The binder covers a surface of the PepSY domain-containing protein from Alphaproteobacteria where helices present leucines, alanines and a lysine, bordered by the N-terminus, a short strand and adjoining loops. The binder is a nanobody (VHH). All structures and outcomes here are computed with a structural model, so they are plausible predictions that no measurement has confirmed.

Target sequence: MDVDKAIALVSAAGIELTDRRRNGNDDGWSLSFSNGAALEVGDDGKVSASGKGAEAVASLLGLQAKPAGG

Starting nanobody: QVQLVESGGGLVQAGGSLRLSCAASGSTFDVPISGWYRQAPGKERELVAAINIVGFTAYADSVKGRFTISRDNAKNTVYLQMNSLKPEDTAVYYCNFDGLDLGTDDNPEYSYWGKGTPVTVSS

This is the structural model for those sequences.
């Protein structure tokens, strides 16, 4: 999935992007959103959602969310 | 093998309208997210519009109010209605379908791209 498409759909739902960074392995993007969600978007197109708001973001993108850490 | 077939491009005068279609052929699968991108000569490819499986949409600022993305899930087809076309909209338009492999524990993404359909808007 393209990172710009992910940002566009999430932003259109009123969930604002708060940070966009290359990840620590420099093999994808780490995105943070105003509802506490995080997305990892790999350069290979693999996507995962995590954090407190992950379920809302995952639903917009058709992903299976991972639960927020404890 | 899935192939995406775009249609509806061509030459149009500024202020005119075109409707692009993108149909998946070869097999049926659930496509949670679709989009249209465009690339003008010498420029990077840019997102134009996106739509998810329930019909929620997003648009590039440059096309808001003029372009409408829609989908027909029964036909596995995505449309881009382009109104009030400007010469700056001239580009090759690509459709994109992002699907999931339903047989895995992760959300592996399969990304399919069309071959592109050229759109030329003359003044």
């Amino acid at each position: 999935m393209d990172v710009d498409k992910a940002i566009a759909l999430v932003s259109a739902a009123g969930i604002e992007l708060t940070d966009r960074r290359r990840n620590g392995n420099d093999d994808g993007w780490s995105l943070s959103f105003s509802n506490g969600a995080a997305l990892e978007v790999g350069d290979d197109g693999k996507v995962s959602a995590s954090g407190k708001g992950a379920e809302a973001v995952a639903s917009l993108l058709g992903l299976q969310a991972k639960p927020a850490g404890g | 093998q899935v192939q995406l077939v775009e249609s509806g491009g061509g030459l149009v005068q500024a202020g005119g309208s075109l409707r692009l279609s993108c149909a998946a052929s070869g097999s049926t699968f659930d496509v949670p997210i679709s989009g249209w991108y465009r690339q003008a000569p010498g420029k990077e490819r840019e997102l134009v519009a996106a739509i998810n499986i329930v019909g929620f949409t997003a648009y590039a600022d440059s096309v808001k109010g003029r372009f409408t993305i829609s989908r027909d899930n029964a036909k596995n087809t995505v449309y881009l209605q382009m109104n009030s076309l400007k010469p700056e909209d001239t580009a090759v338009y690509y459709c994109n379908f992002d699907g999931l492999d339903l047989g895995t524990d992760d959300n592996p993404e399969y990304s399919y791209w069309g071959k592109g359909t050229p759109v030329t808007v003359s003044s």

Residues are numbered sequentially along each chain, not by an antibody scheme. At the start, binder I33, A50, F56 and A58 gather around target L9, while binder N96 and D98 make a hydrogen bond and a salt bridge, respectively, with target K5. Each trial is compared with the parent sequence, meaning the best design so far.

## Trial 1: F56L

What happens when F56L replaces an aromatic ring in CDR2 with a branched side chain?

Result: The design ranks higher, and F56L is kept. Phenylalanine lies against target L9, A12, A13 and L60, whereas leucine touches only the two alanines. Fewer contacts do no harm here, perhaps because the smaller side chain fits more comfortably against the helix.

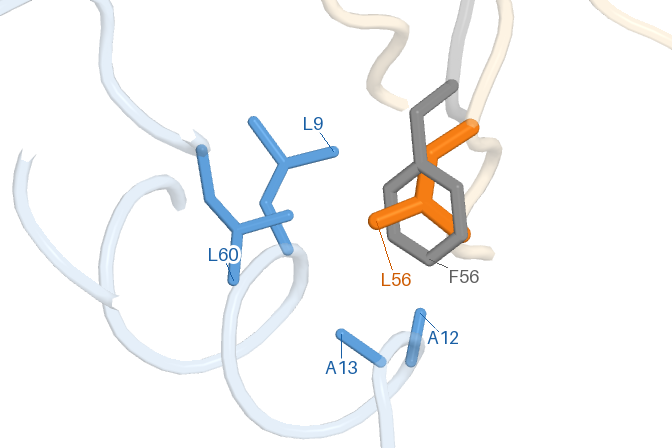
F56L, with the old side chain in gray, the new one in orange, and target L9, A12, A13 and L60 in blue. Dashes in these pictures mark polar contacts in a single prediction; the discussion ignores those that don't recur across predictions.

## Trial 2: P108Y

How does P108Y, which exchanges a CDR3 proline for tyrosine, fare?

Result: It ranks about level with the parent sequence and is set aside. Proline has no lasting contact, while tyrosine rests on target G45 and K46. Binder D106 also gains a salt bridge to target K46, and binder N107 a backbone hydrogen bond with target V47. These additions leave the unchanged ranking unexplained.

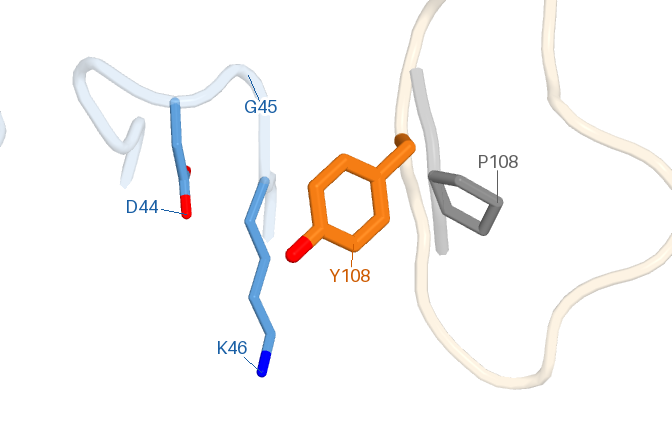
P108Y beside target D44, G45 and K46.

## Trial 3: I33T/E109L

What follows from I33T/E109L, which adds a hydroxyl to CDR1 and removes a charge from CDR3?

Result: Predicted affinity increases, and both mutations are carried forward. Binder T33 gives up isoleucine's contact with target M1 but keeps K5, L9 and L61, adding a hydrogen bond to the lysine. Binder L109 reaches target L63, where glutamate has no steady partner. Both pairings make chemical sense, and neither can be credited alone.

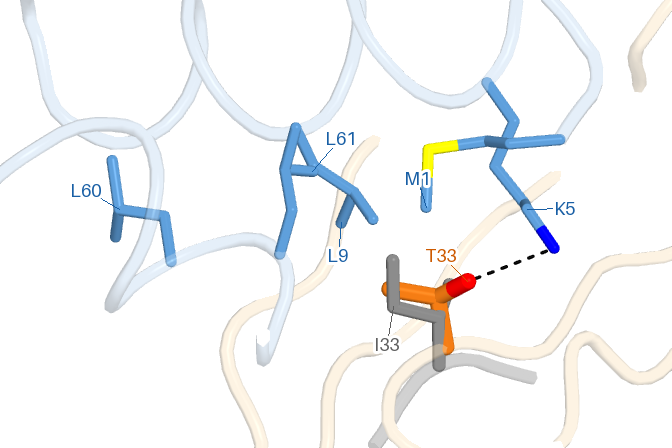
I33T among target M1, K5, L9, L60 and L61.

## Trial 4: P32L/L109F

Do the larger hydrophobic side chains of P32L/L109F, in CDR1 and CDR3, make a difference?

Result: The pair is predicted to be tolerated without benefit, so the parent sequence stands. Binder L32 touches target G62 as proline does. Binder F109 retains target L63 and adds M1 and V47, but the wider coverage brings no evident reward.

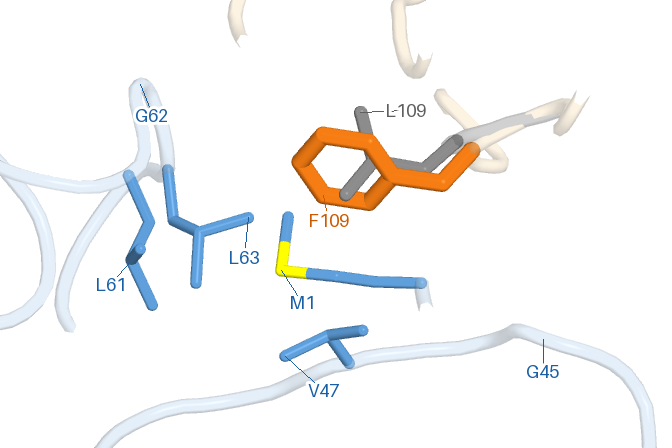
L109F with target M1, V47, L63 and nearby residues.

## Trial 5: P108Y/S111D

What does P108Y/S111D do by placing both a tyrosine and an acid in CDR3?

Result: The modelled interaction gets stronger, and both mutations join the parent sequence. Binder Y108 again meets target G45 and K46, and the bonds from binder D106 and N107 to the target strand return. Binder D111 rests against target M1 in place of serine's hydrogen bond to that backbone. Binder L47 and L56 lose contact with target D4 and A13, respectively. P108Y alone is neutral in an earlier background, so the gain may come from S111D or from a combination of mutations.

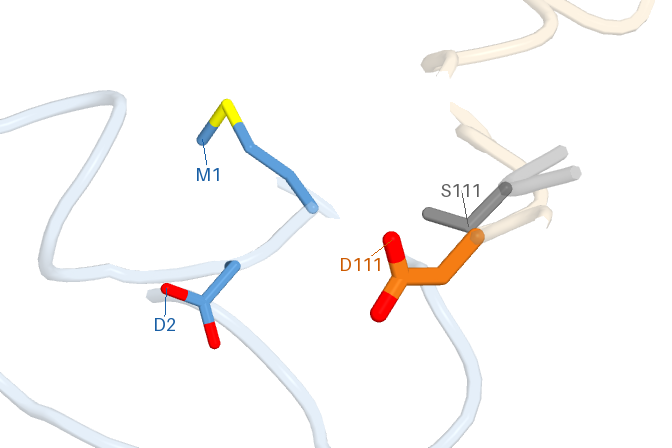
S111D next to target M1 and D2.

## Trial 6: N52W

How does the design respond to N52W, a tryptophan in CDR2?

Result: It scores far below the parent sequence and is dropped. Like asparagine, tryptophan touches target L9 and donates a hydrogen bond to the backbone of target L60. It also leans on that leucine, and binder L56 regains target A13. The contacts do not explain the fall, though the large ring may crowd the site.

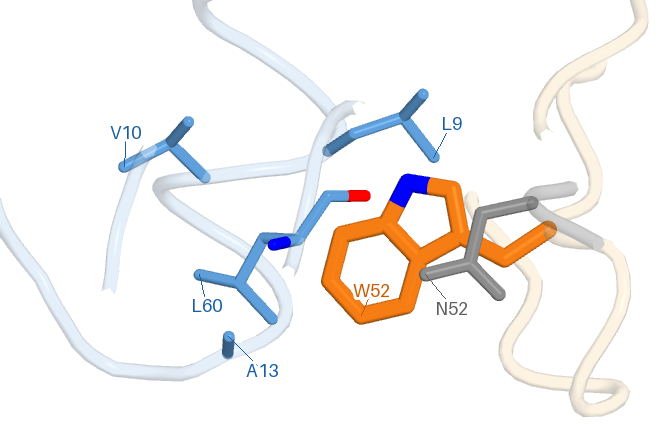
N52W with target L9, V10, A13 and L60.

## Trial 7: D106N/D111P

What is the effect of removing two CDR3 acids with D106N/D111P?

Result: Predicted affinity decreases, and both aspartates stay. Neutral N106 in the binder loses the salt bridge and packing with target K46. Binder P111 only grazes target M1 and G45, where aspartate rests on the methionine. Binder N107 also loses its hold on target L63 and Q64. The missing charge pair is a plausible cause, but proline may reshape the loop as well.

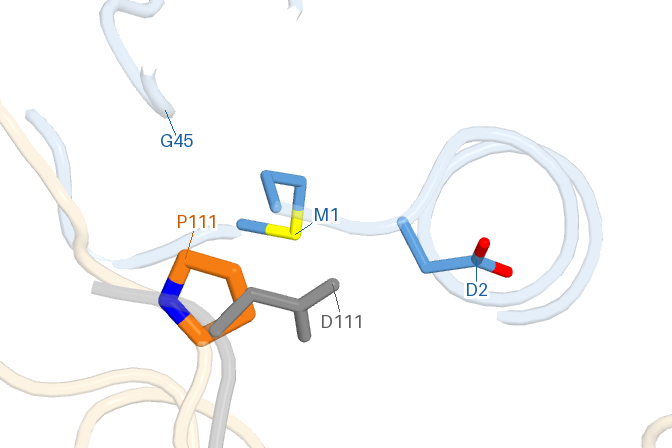
D111P near target M1, D2 and G45.

## Trial 8: I51M/F97E

Does I51M/F97E, in CDR2 and at the base of CDR3, move the ranking?

Result: The ranking is essentially unchanged, and neither mutation is kept. Before and after, binder position 51 only brushes target L9, and position 97 only brushes target K5. Both probably contribute little directly to the interface.

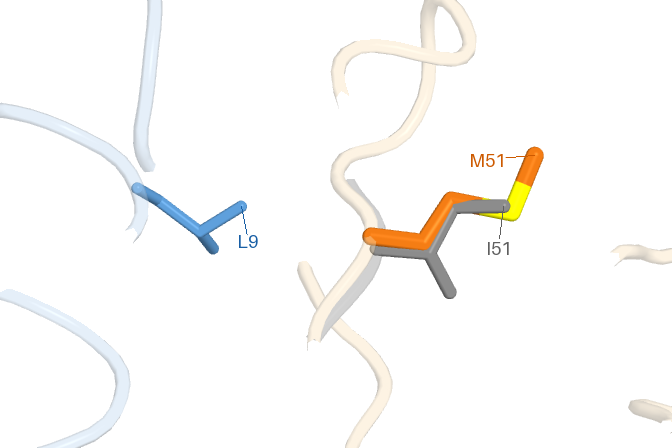
I51M and target L9.

## Trial 9: N96Y

What comes of N96Y, an aromatic side chain at the start of CDR3?

Result: It scores on a par with the parent sequence, which keeps N96. Tyrosine trades the hydrogen bond to target K5 for packing against it and a hydrogen bond to the backbone of target D2. Binder T104 and N107 gain contacts with target Q64 and V47, while binder A50, N52 and D98 lose theirs with target K5, L9 and M1. Gains and losses may cancel.

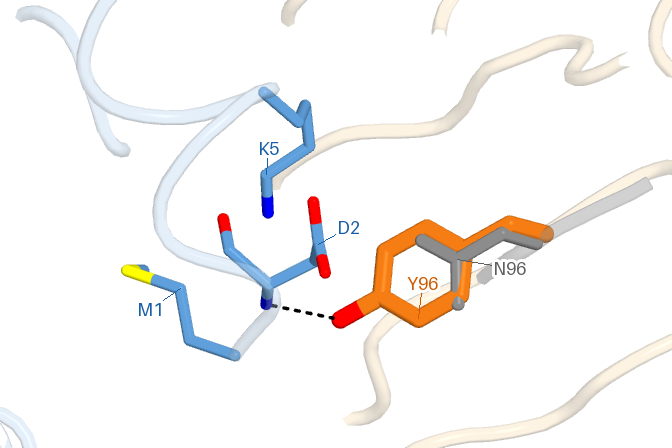
N96Y beside target M1, D2 and K5.

## Trial 10: Y108N

How does Y108N, a small amide in place of a CDR3 ring, compare?

Result: The design ranks lower, so Y108 remains. Asparagine still touches target K46 but not G45. Binder D106 loses its salt bridge to target K46, and binder N107 its backbone bond to target V47. These same bonds appear with tyrosine in trials 2 and 5, suggesting that the ring holds the loop against the strand.

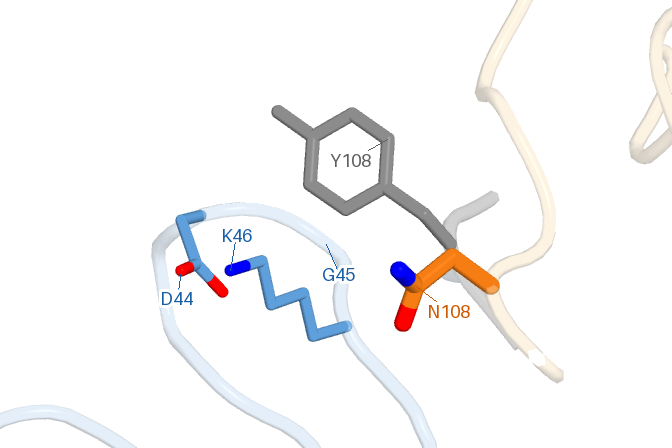
Y108N with target D44, G45 and K46.

## Trial 11: N52F

What does N52F do in CDR2, with a ring smaller than tryptophan's?

Result: The modelled interaction gets much weaker, and N52 is retained. Phenylalanine contacts target L9, L60 and L61 but cannot make asparagine's hydrogen bond, and binder T33 loses target L61. Tryptophan keeps that bond and also fares very poorly, so excess bulk is the likelier shared cause.

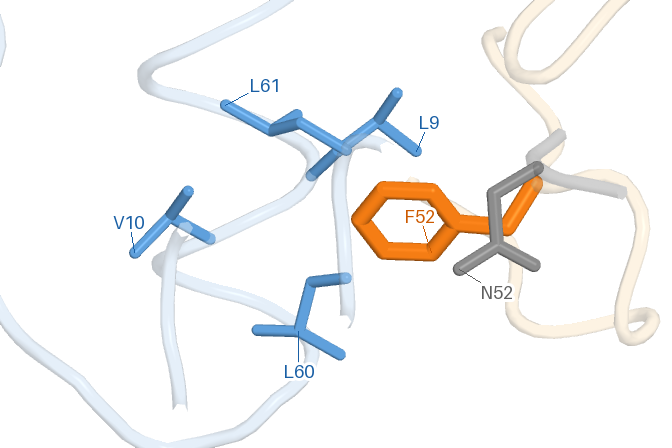
N52F among target L9, V10, L60 and L61.

## Trial 12: I53N

What happens when I53N makes a hydrophobic CDR2 position polar?

Result: The mutation is predicted to be advantageous and enters the parent sequence. Isoleucine has no stable contact, and asparagine merely skims target G62. Elsewhere, the backbone of binder D106 gains a hydrogen bond to target Q64, and binder D111 loses target M1. The local contacts explain little, although an amide may suit a partly exposed position better.

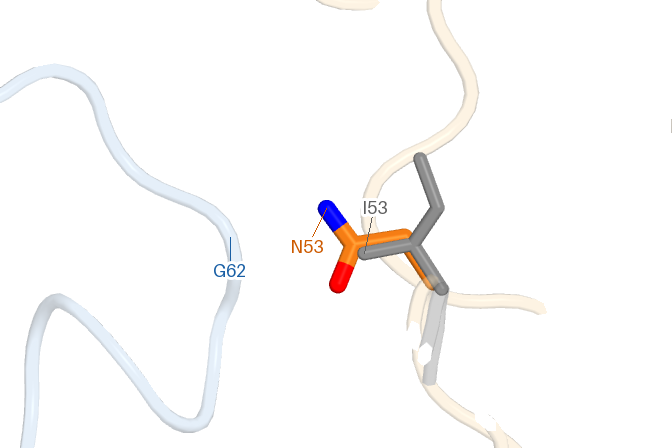
I53N near target G62.

## Trial 13: A58W

How does A58W, a large increase in size within CDR2, turn out?

Result: Predicted affinity stays about the same, and alanine is kept. Alanine sits on target A8 and L9, while tryptophan sits on target A8 and A12. There seems to be room for a ring here, but it only exchanges one helix contact for another.

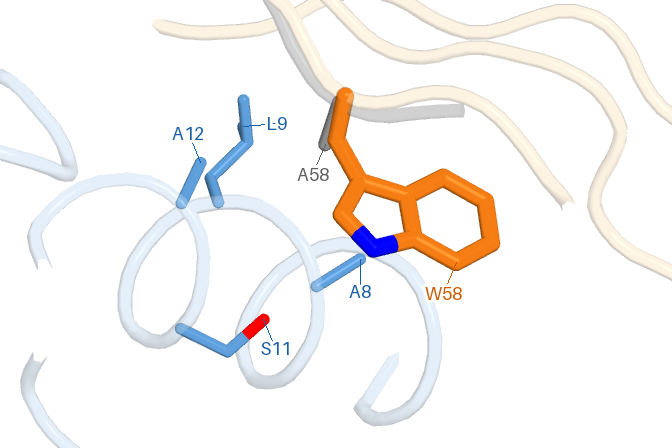
A58W alongside target A8, L9, S11 and A12.

## Trial 14: P32A/V54R

What does P32A/V54R do by removing a CDR1 proline and adding a positive charge to CDR2?

Result: The pair is predicted to be damaging and is discarded. Binder A32 preserves the contact with target G62, and binder R54 forms a hydrogen bond to target S59, where valine has no regular partner. However, binder A58 loses target L9, binder L100 loses target Q64, and binder D106 loses its salt bridge to target K46. These losses may outweigh both the new bond and the return of binder L56 to target A13.

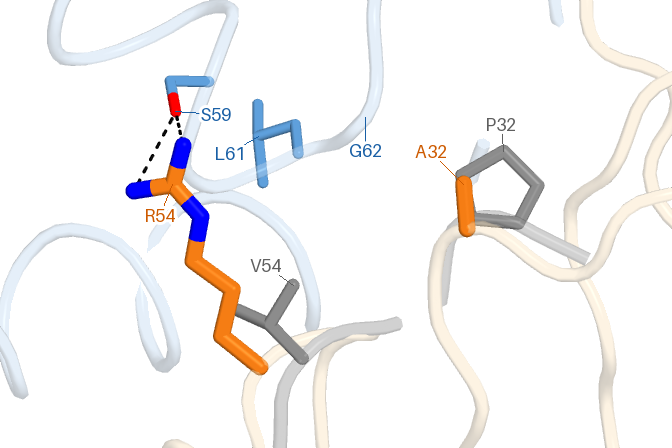
P32A/V54R with target S59, L61 and G62.

## Trial 15: P32A/S34Q

How does the same alanine behave with a CDR1 partner, in P32A/S34Q?

Result: The design ranks about equal to the parent sequence and is not adopted. Binder position 32 still meets target G62, and position 34 hardly reaches target K5 as either serine or glutamine. Since P32A is tolerated here, V54R is the likelier source of the decline in trial 14.

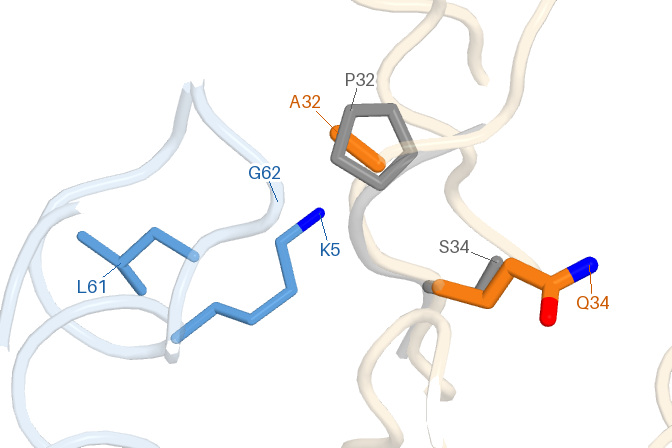
P32A/S34Q with target K5, L61 and G62.

## Trial 16: S34Q/D106E

What follows when S34Q/D106E lengthens side chains in CDR1 and CDR3?

Result: The modelled interaction holds steady, and the parent sequence is unchanged. Binder Q34 again makes only glancing contact with target K5. Binder E106 loses aspartate's packing on target K46 but keeps the salt bridge, along with the backbone hydrogen bond to target Q64. Charge appears to matter more here than length.

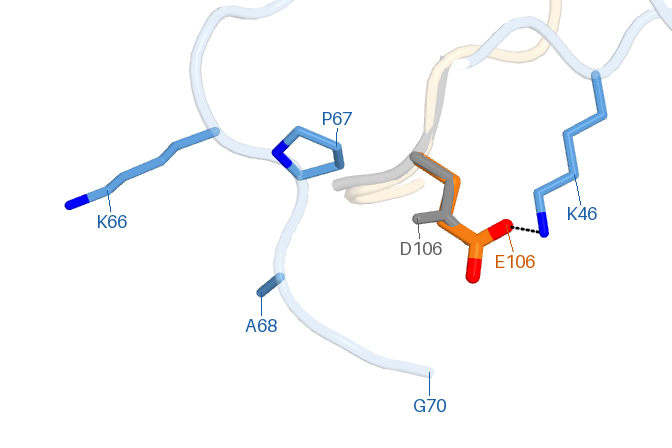
D106E with target K46, K66, P67, A68 and G70.

## The design and its interface

The best design comes from trial 12 and carries I33T/I53N/F56L/P108Y/E109L/S111D. It ranks far higher than the starting nanobody, and its interface is predicted with confidence.

Final sequence: QVQLVESGGGLVQAGGSLRLSCAASGSTFDVPTSGWYRQAPGKERELVAAINNVGLTAYADSVKGRFTISRDNAKNTVYLQMNSLKPEDTAVYYCNFDGLDLGTDDNYLYDYWGKGTPVTVSS

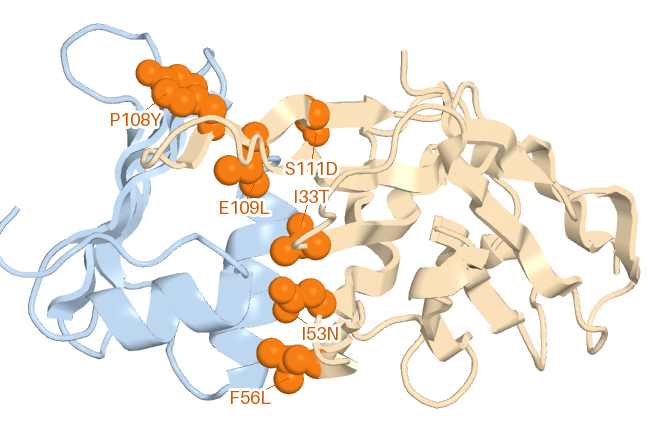
The whole final complex, with the target in pale blue, the binder in pale orange, and side chains that differ from the start as orange spheres.

Near the target's N-terminus, the predictions favor polar partners for charged residues. Binder T33, N96 and D98 surround target K5, while framework residues Y37, R45 and W113 meet target D2. Over target A8, L9 and A12, modest hydrophobic side chains suffice: alanine at binder positions 50 and 58, and leucine in preference to phenylalanine at 56. Binder position 52 does best with the compact asparagine, which bonds to the backbone of target L60, and asparagine is also preferred to isoleucine at binder position 53.

Along the target strand, the predictions favor an acid at binder position 106 facing target K46, and tyrosine at binder position 108, which appears to support backbone pairing between binder N107 and target V47. A hydrophobic residue at binder position 109 covers target V47 and L63.

Above all, the predictions argue against large aromatic rings at binder position 52. They also disfavor Y108N, the D106N/D111P pair and probably V54R. Added bulk and extra contacts do not by themselves raise predicted affinity for this target.